Mutating an antibody Fv against a DUF4164 family protein

The target was a DUF4164 family protein from Halobacteria, possibly a single domain of it: MTRTELAAASDTLREAANTAASDLATRLDEQAETVADLADRATGPDHGRLARLEHSLRDIQREADEDVAHRIDTALEEIRVYRATVEGV

The starting Fv, numbered sequentially along each chain, was: VH: EVQLVESGGGLVQPGGSLRLSCAASGFTISSYMMNWVRQAPGKGLEWVSWILRIGNATYYADSVKGRFTISRDNAKNSLSLQMNSLRDEDTAVYYCARNPPYSYADGMDVWGQGTTVTVSS VL: DIQMTQSPSSVSASVGDRVTITCRASQGIFNELAWYQQKPGKAPKFLIYAADKLQSGVPSRFSGSGSGTDFTLTISSLQPEDFATYYCLQVFDLSWTFGGGTKVEIK

Computed backbone of the complex, before any changes:
């Protein structure tokens, strides 16, 4: 089962990579691949894994221009939707 | 000119309900994650809840889960907190607050001046 | 929930003093920590984000440091307007947690 919120976040990160500076673009593509894998895995990521993912994305965001930072913020919200809907189950 | 204004505070008995509102002006809340934070008299700050930009996910402090509901009406540029099954320990000043746009970290950059909720027999 | 232990609970200081406030998280939070200043009867003011980054408009006498579990806020030369209560906030987890606060008072 594909986790649609994580799949959407991966797509958003790829779009961010398309507009980012070359060093940030590479890092964003790597994160997008990671998120796509988490979206398709048999076992979903736990809160700790998601927290580390969110931190990695915020680190990239701090180096980005305003447009790329906004796109990363959208991806972070999509990940947070997934994270919040599985909390406590 | 960016401003948040809370309203709806008052005196309520234990077990009662109250609905707080937060009106935003000078910016469009649909672009921002929003929060409620409270402060009991003479005590520190306690984060209560957040809600994402379009309202598709929410989260609550354990102390209020199941009793409080955060909601937003982006068309009316407003945030709400429905508080049910109120207890003495819910007595506090309630602030609404927004996250900064495109920030390097979550945080709350704009705060209202607060509305007071008193839960007392 | 991540516990945030803030110390000291209060400090008496004079104008011109260097003041250091600490905050410790019960688990690693990387640099996902903010600092706030609050004066009586007022809403908190955002000072520091990402442990060490100054919010726009905050005087350079304020600085933050730390990562992981141990964080500090430093006021290099205390001014009359800095007498206030200071709070740390972790924003790493879904459930956000403030420290207990540190009141900076006139000696």
């Amino acid at each position: 089962m594909t986790r649609t919120e994580l799949a959407a976040a991966s797509d958003t990160l790829r779009e961010a990579a398309n507009t980012a500076a070359s060093d940030l673009a590479t890092r964003l593509d790597e994160q997008a691949e990671t998120v796509a894998d988490l979206a398709d895995r048999a076992t979903g990521p736990d809160h700790g894994r998601l927290a580390r993912l969110e931190h990695s994305l915020r680190d990239i965001q701090r180096e980005a221009d305003e447009d790329v930072a906004h796109r990363i913020d959208t991806a972070l919200e999509e990940i947070r939707v997934y994270r919040a809907t599985v909390e406590g189950v | 000119e960016v401003q948040l204004v809370e309203s709806g505070g008052g005196l309520v008995q234990p077990g009662g309900s109250l609905r707080l509102s937060c009106a935003a002006s000078g910016f469009t809340i649909s672009s921002y994650m929003m929060n409620w934070v409270r402060q009991a008299p003479g005590k520190g700050l306690e984060w209560v809840s957040w809600i994402l930009r379009i309202g598709n996910a929410t989260y609550y402090a354990d102390s209020v889960k199941g009793r409080f509901t955060i909601s937003r009406d982006n068309a009316k540029n407003s945030l709400s907190l429905q508080m049910n099954s109120l207890r003495d320990e819910d007595t506090a000043v309630y602030y609404c607050a927004r996250n900064p746009p495109y920030s390097y970290a979550d945080g709350m950059d704009v705060w209202g001046q607060g509305t007071t909720v008193t839960v007392s027999s | 929930d991540i516990q945030m232990t803030q110390s000291p609970s209060s400090v008496s200081a004079s104008v011109g003093d260097r003041v250091t406030i600490t905050c410790r998280a019960s688990q690693g939070i990387f640099n996902e920590l903010a600092w706030y200043q609050q004066k009586p009867g007022k809403a908190p003011k955002f000072l520091i984000y990402a442990a060490d980054k100054l919010q726009s408009g905050v005087p350079s006498r304020f600085s933050g440091s730390g990562s992981g579990t141990d964080f500090t806020l430093t006021i290099s030369s205390l001014q009359p307007e800095d007498f206030a209560t200071y709070y740390c906030l972790q924003v790493f987890d879904l459930s956000w947690t403030f420290g207990g606060g540190t009141k900076v008072e006139i000696k």

All structures and binding outcomes here were computed, and none was measured.

The first mutant combined heavy Y59G and heavy Y104D. Heavy Y59, in CDR-H2, had hydrogen-bonded to target E87, and heavy Y104, in CDR-H3, had rested against target Q61 and R62. Predicted binding trailed that of the starting design, which remained the running best. The glycine made no lasting contact, and the aspartate lay near target D73. Lost tyrosine contacts and repulsion between carboxylates probably outweighed a new backbone hydrogen bond between heavy Y102 and target D73.

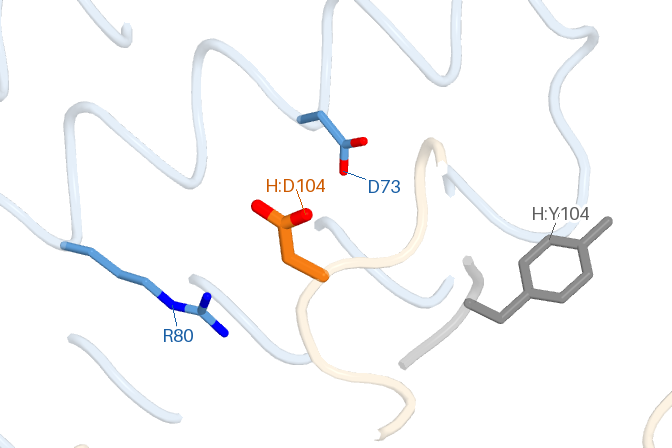
Heavy Y104D near target D73 and R80, with the old binder laid onto the new pose, the old side chain gray, the new one orange and target residues blue. Dashes in these pictures mark polar contacts in a single prediction; the text follows the consensus of the predictions, so the two can differ.

Next came heavy P101L, heavy Y104P and light V91Y. Heavy P101 had no stable partner, heavy Y104 lay against target Q61 and R62, and light V91 grazed target R58. The predicted verdict on binding was steady, and the mutations were not kept. The new proline still met target R62, while the leucine and tyrosine found no lasting contact. The heavy 104 ring thus seemed replaceable, at least in this combination.

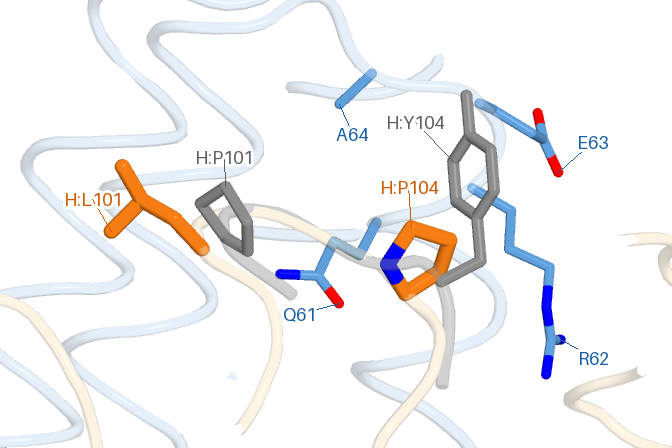
Heavy Y104P and P101L with target Q61, R62, E63 and A64.

Heavy A57M, heavy Y59N and light D93E changed residues that had, respectively, touched target V81, hydrogen-bonded to target E87 and formed a salt bridge with target R83. This mutant was predicted to be a far worse binder than the running best. It could not be placed reliably on the target, so there were no contacts from which to apportion blame.

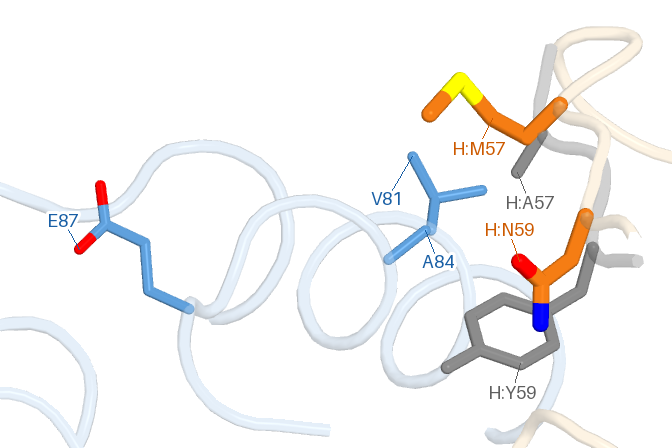
Heavy A57M and Y59N with target V81, A84 and E87.

Heavy S31D and M33K, both in CDR-H1, were tried with light V91Y. Heavy S31 had no regular contact, heavy M33 lay against target R80, and light V91 brushed target R58. Modelled binding surpassed that of the running best, and all three mutations were carried forward. Heavy K33 now packed against target E77, while heavy D31 stayed unengaged and light Y91 only brushed target R58. Heavy S103 gained a backbone hydrogen bond with target Q61, and heavy Y104 reached target R58. A lysine plausibly suited the acidic surface around target E77, though no single mutation could be credited.

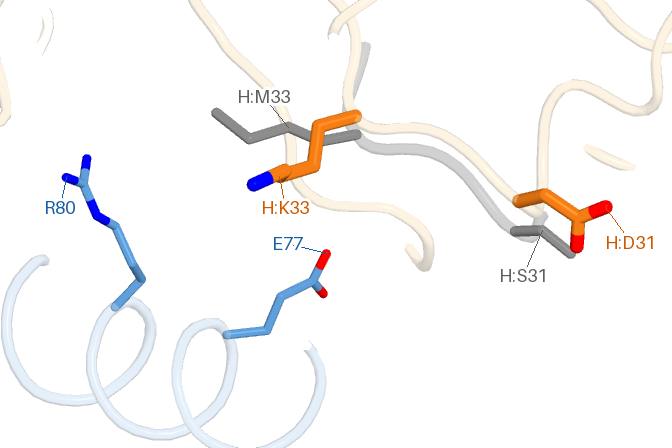
Heavy M33K and S31D with target E77 and R80.

Heavy R53P and light D93K altered two salt-bridging residues, the first paired with target E77 and the second with target R83. By the prediction, binding worsened greatly, and no dependable pose emerged. Both bridges were presumably lost, since proline has no charge and constrains the backbone, while lysine would offer a positive charge to an arginine.

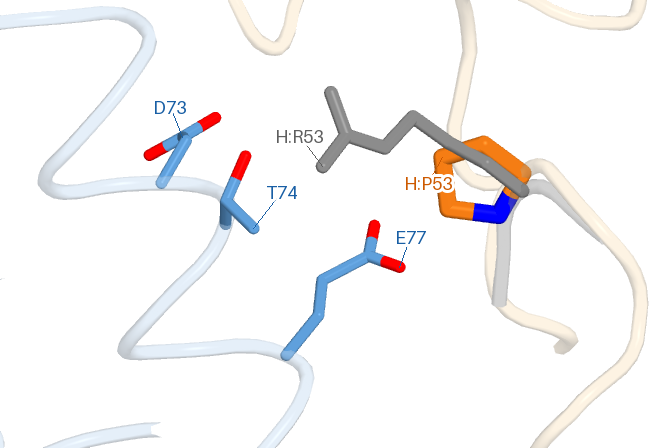
Heavy R53P with target D73, T74 and E77, the mutant laid onto the earlier design's pose.

Light F30W and L94Y enlarged two hydrophobic residues. Light F30 had sat against target R52 and H55, and light L94 against target R80 and R83. The mutant was computed to be a much poorer binder than the running best. Both new rings kept those partners, and the tyrosine added a hydrogen bond to the backbone of target R80. Heavy K33 gained a salt bridge with target D73 but also approached the like charge of target R80. These contacts did not readily explain so large a loss.

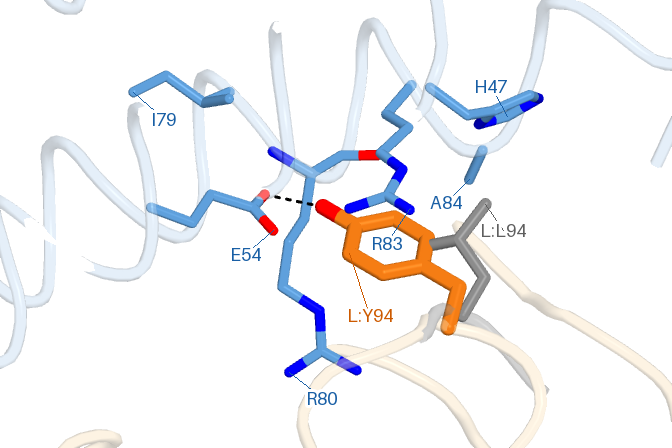
Light L94Y with target H47, E54, I79, R80, R83 and A84.

Heavy G55R was made alone, at a CDR-H2 glycine with no persistent target contact. Its predicted binding exceeded that of the running best, and it was kept. The arginine formed a salt bridge with target E78 and lay against target V81, which heavy A57 no longer touched. Heavy R53 and I54 gained backbone hydrogen bonds with target E77, and heavy K33 bridged to target D73. The long, positive side chain apparently reached an unused carboxylate and helped seat the loop along this acidic helix.

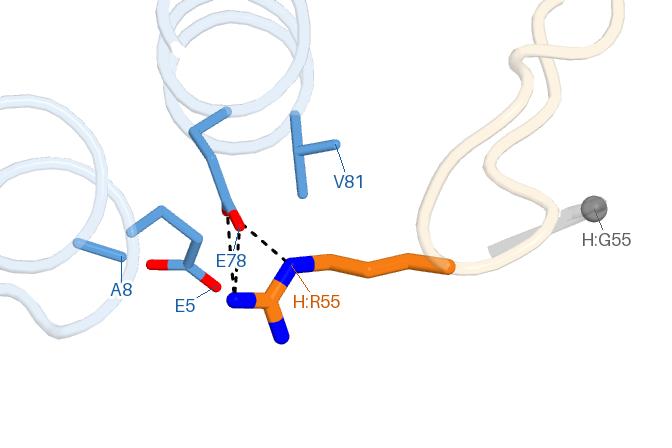
Heavy G55R with target E5, A8, E78 and V81, the old binder laid onto the new pose.

Heavy I54V, heavy P101H and light F30Q followed. The isoleucine had covered target E77, E78 and V81, the proline had skimmed target D73, and the phenylalanine had met target R52 and H55. The computed verdict was weaker binding. The valine kept the backbone bond with target E77 but traded target V81 for T74, and the histidine held no contact. The glutamine hydrogen-bonded to target H55 but let go of target R52. Reduced nonpolar packing at heavy 54 and light 30 may have been the cost.

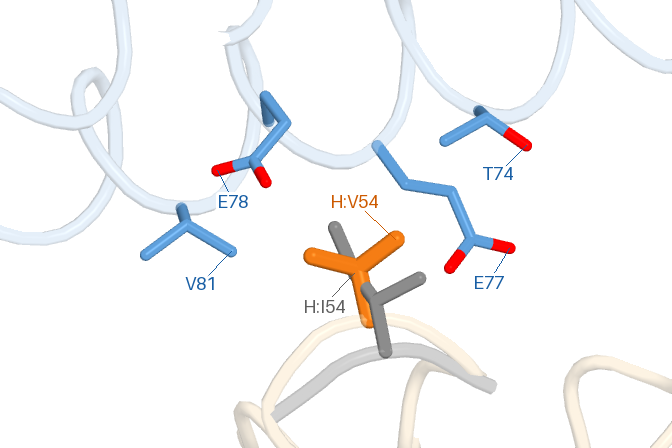
Heavy I54V with target T74, E77, E78 and V81.

Heavy D106N and light L94H replaced an aspartate salt-bridged to target R58 and a leucine nestled against target R80, R83 and A84. The mutant was expected to be a far worse binder than the running best, and its placement on the target was uncertain. Removing a negative charge and putting a polar ring beside arginines could each have hurt.

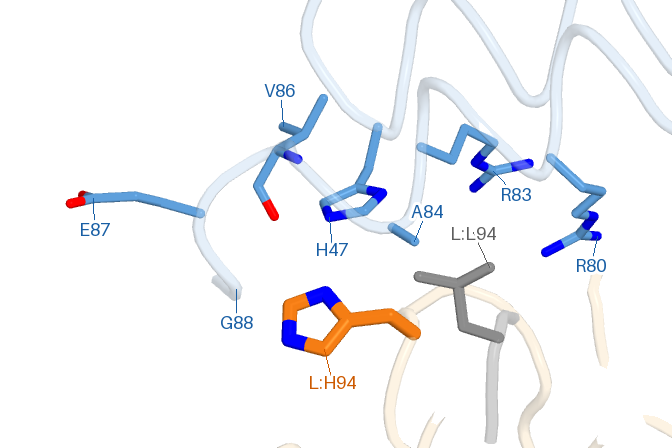
Light L94H with target H47, R80, R83, A84, V86, E87 and G88.

Another mutant carried heavy L52D, I54V and Y104R. The leucine had touched target E77, the isoleucine target E77, E78 and V81, and the tyrosine target R58, Q61 and R62. Predicted binding fell far behind that of the running best. The aspartate bridged to target R80 but sat beside the negative target E77, and heavy K33 lost its hold on target D73 and E77. The valine retained only target E77, and the arginine scarcely reached target R62. Misplaced charges and thinner packing probably both contributed.

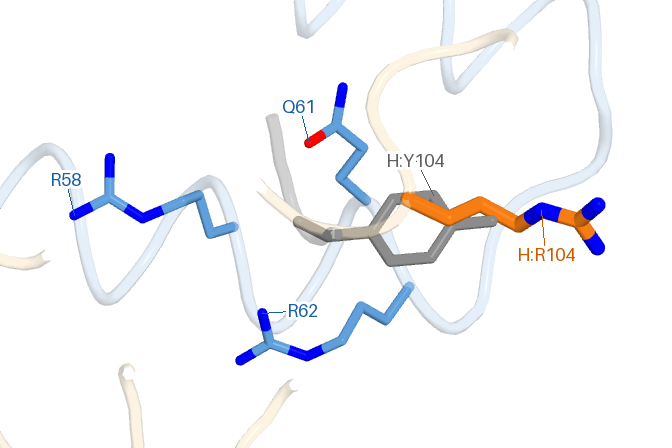
Heavy Y104R with target R58, Q61 and R62.

Heavy L52Y changed only the leucine lying against target E77. In the prediction, binding worsened sharply. The tyrosine contacted target E77 and R80, but heavy I54 and R55 both lost target V81, and heavy Y102 gave up target D73 while gaining target E66. The larger ring may have displaced its neighbours. Together with the aspartate mutant, this suggested that heavy 52 suited a moderately sized nonpolar side chain.

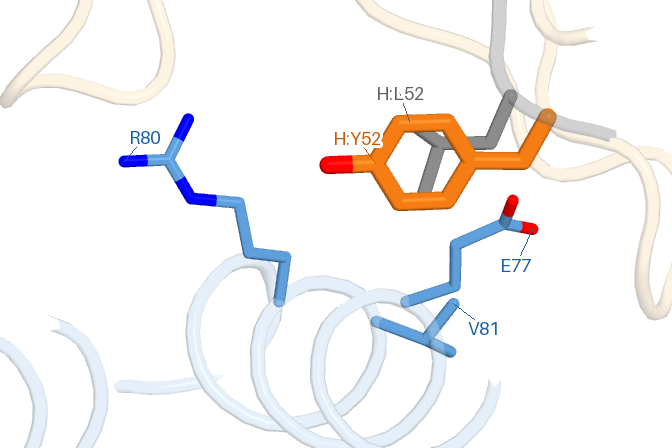
Heavy L52Y with target E77, R80 and V81.

Light Y91N replaced a CDR-L3 ring that by now packed against target R58. The mutant was modelled as a worse binder than the running best. The asparagine made a backbone hydrogen bond with target R80 instead, while heavy K33 lost target D73 and E77 and came close to target R80. Tyrosine was therefore favored over asparagine, perhaps because an aromatic face gives an arginine a broad surface to lie on.

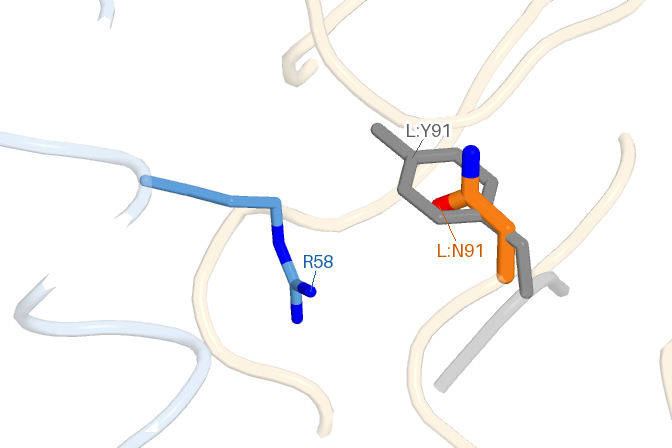
Light Y91N with target R58.

Heavy Y102L and Y104L exchanged both CDR-H3 tyrosines. The first had covered target A69, H70 and D73, and the second target R58, Q61 and R62. Computed binding lagged far behind that of the running best. Heavy L102 met target E66 and H70, while heavy L104 made only glancing contact with target Q61 and R62. Heavy S103 and light Y91 also came away from target R58. The leucines seemed unable to fill the same surface, although the earlier tolerance of proline at heavy 104 argued against a strict need for tyrosine there.

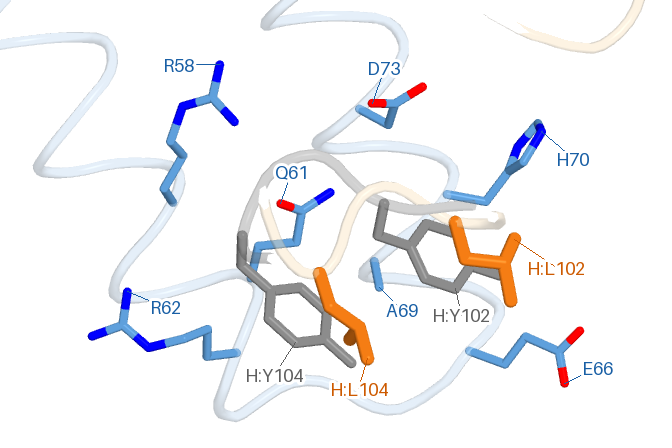
Heavy Y102L and Y104L with target R58, Q61, R62, E66, A69, H70 and D73.

Light K53Y was paired with light F92S. The lysine, in CDR-L2, had just reached target R62, while the phenylalanine had touched target A51 and made backbone hydrogen bonds with target R80 and R83. The predicted verdict was improved binding, and both mutations joined the running best. Light Y53 packed against target R62, light S92 preserved the backbone bonds, and light F30 took over target A51, though heavy K33 lost its bridge to target D73. Replacing a positive charge beside an arginine with a ring was a plausible source of the gain, but neither mutation was tested alone.

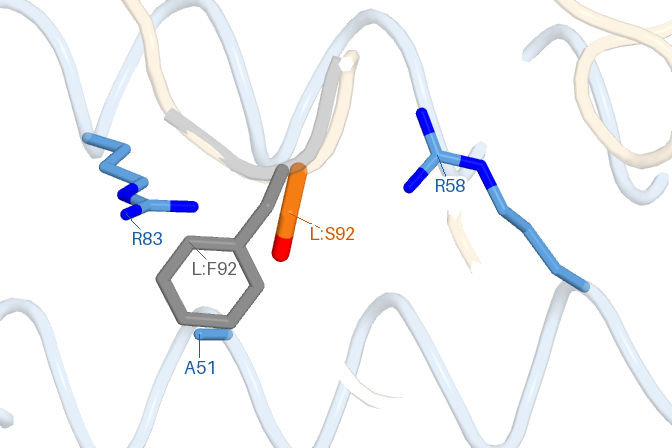
Light F92S with target A51, R58 and R83.

Heavy I54R, heavy Y102K and light Y53D put charges at three packing positions. Heavy I54 had lain on target E77, E78 and V81, heavy Y102 on target A69, H70 and D73, and light Y53 on target R62. The mutant was predicted to be a much worse binder than the running best and yielded no trustworthy pose. Each new charge had an opposite one nearby in the earlier structure, so matching charges apparently could not replace the packing at one or more of these sites.

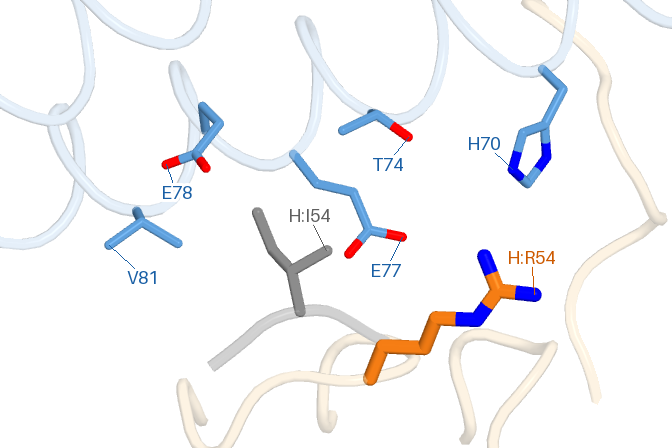
Heavy I54R with target H70, T74, E77, E78 and V81, the mutant laid onto the earlier design's pose.

The best design overall carried heavy S31D, M33K and G55R with light K53Y, V91Y and F92S. It was predicted to bind far better than the start, with a confidently modelled interface.

Its sequence was: VH: EVQLVESGGGLVQPGGSLRLSCAASGFTISDYKMNWVRQAPGKGLEWVSWILRIRNATYYADSVKGRFTISRDNAKNSLSLQMNSLRDEDTAVYYCARNPPYSYADGMDVWGQGTTVTVSS VL: DIQMTQSPSSVSASVGDRVTITCRASQGIFNELAWYQQKPGKAPKFLIYAADYLQSGVPSRFSGSGSGTDFTLTISSLQPEDFATYYCLQYSDLSWTFGGGTKVEIK

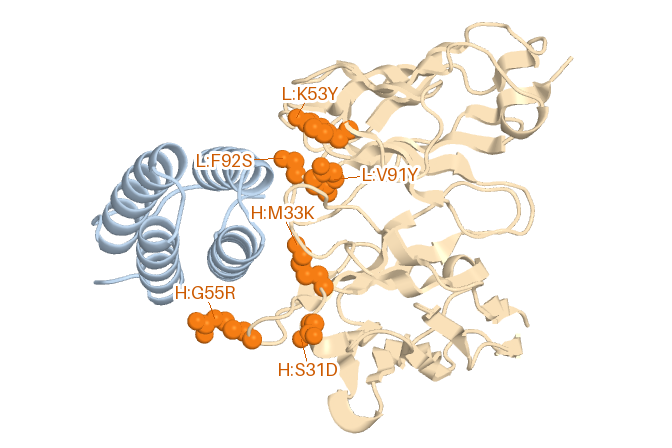
The whole final complex, with the target pale blue, the binder pale orange and the side chains that differ from the start as orange spheres.

Along the target's acidic stretch of D73, E77 and E78, the predictions favored positive side chains at heavy 33, 53 and 55, with the arginine at heavy 55 the only gain traced to a single mutation. These worked alongside aliphatic packing from heavy L52 and I54. Against the target's basic stretch of R52, R58 and R62, they favored rings at light 30, 53 and 91 and, less strictly, heavy 104, with heavy D106 and light E32 pairing with target R58. Heavy Y102 covered target A69, H70 and D73. Around target R80 and R83, the favored arrangement was packing from heavy W50 and light L94, an aspartate at light 93, and backbone bonds from light 92, where serine sufficed.

The predictions went against a bulky ring at heavy 52 and asparagine at light 91. With less certainty, because the mutations came in groups, they also went against acids beside target D73 or E77, removal of established salt bridges, larger rings at light 30 and 94, and trading well-packed side chains for charges, even apparently complementary ones.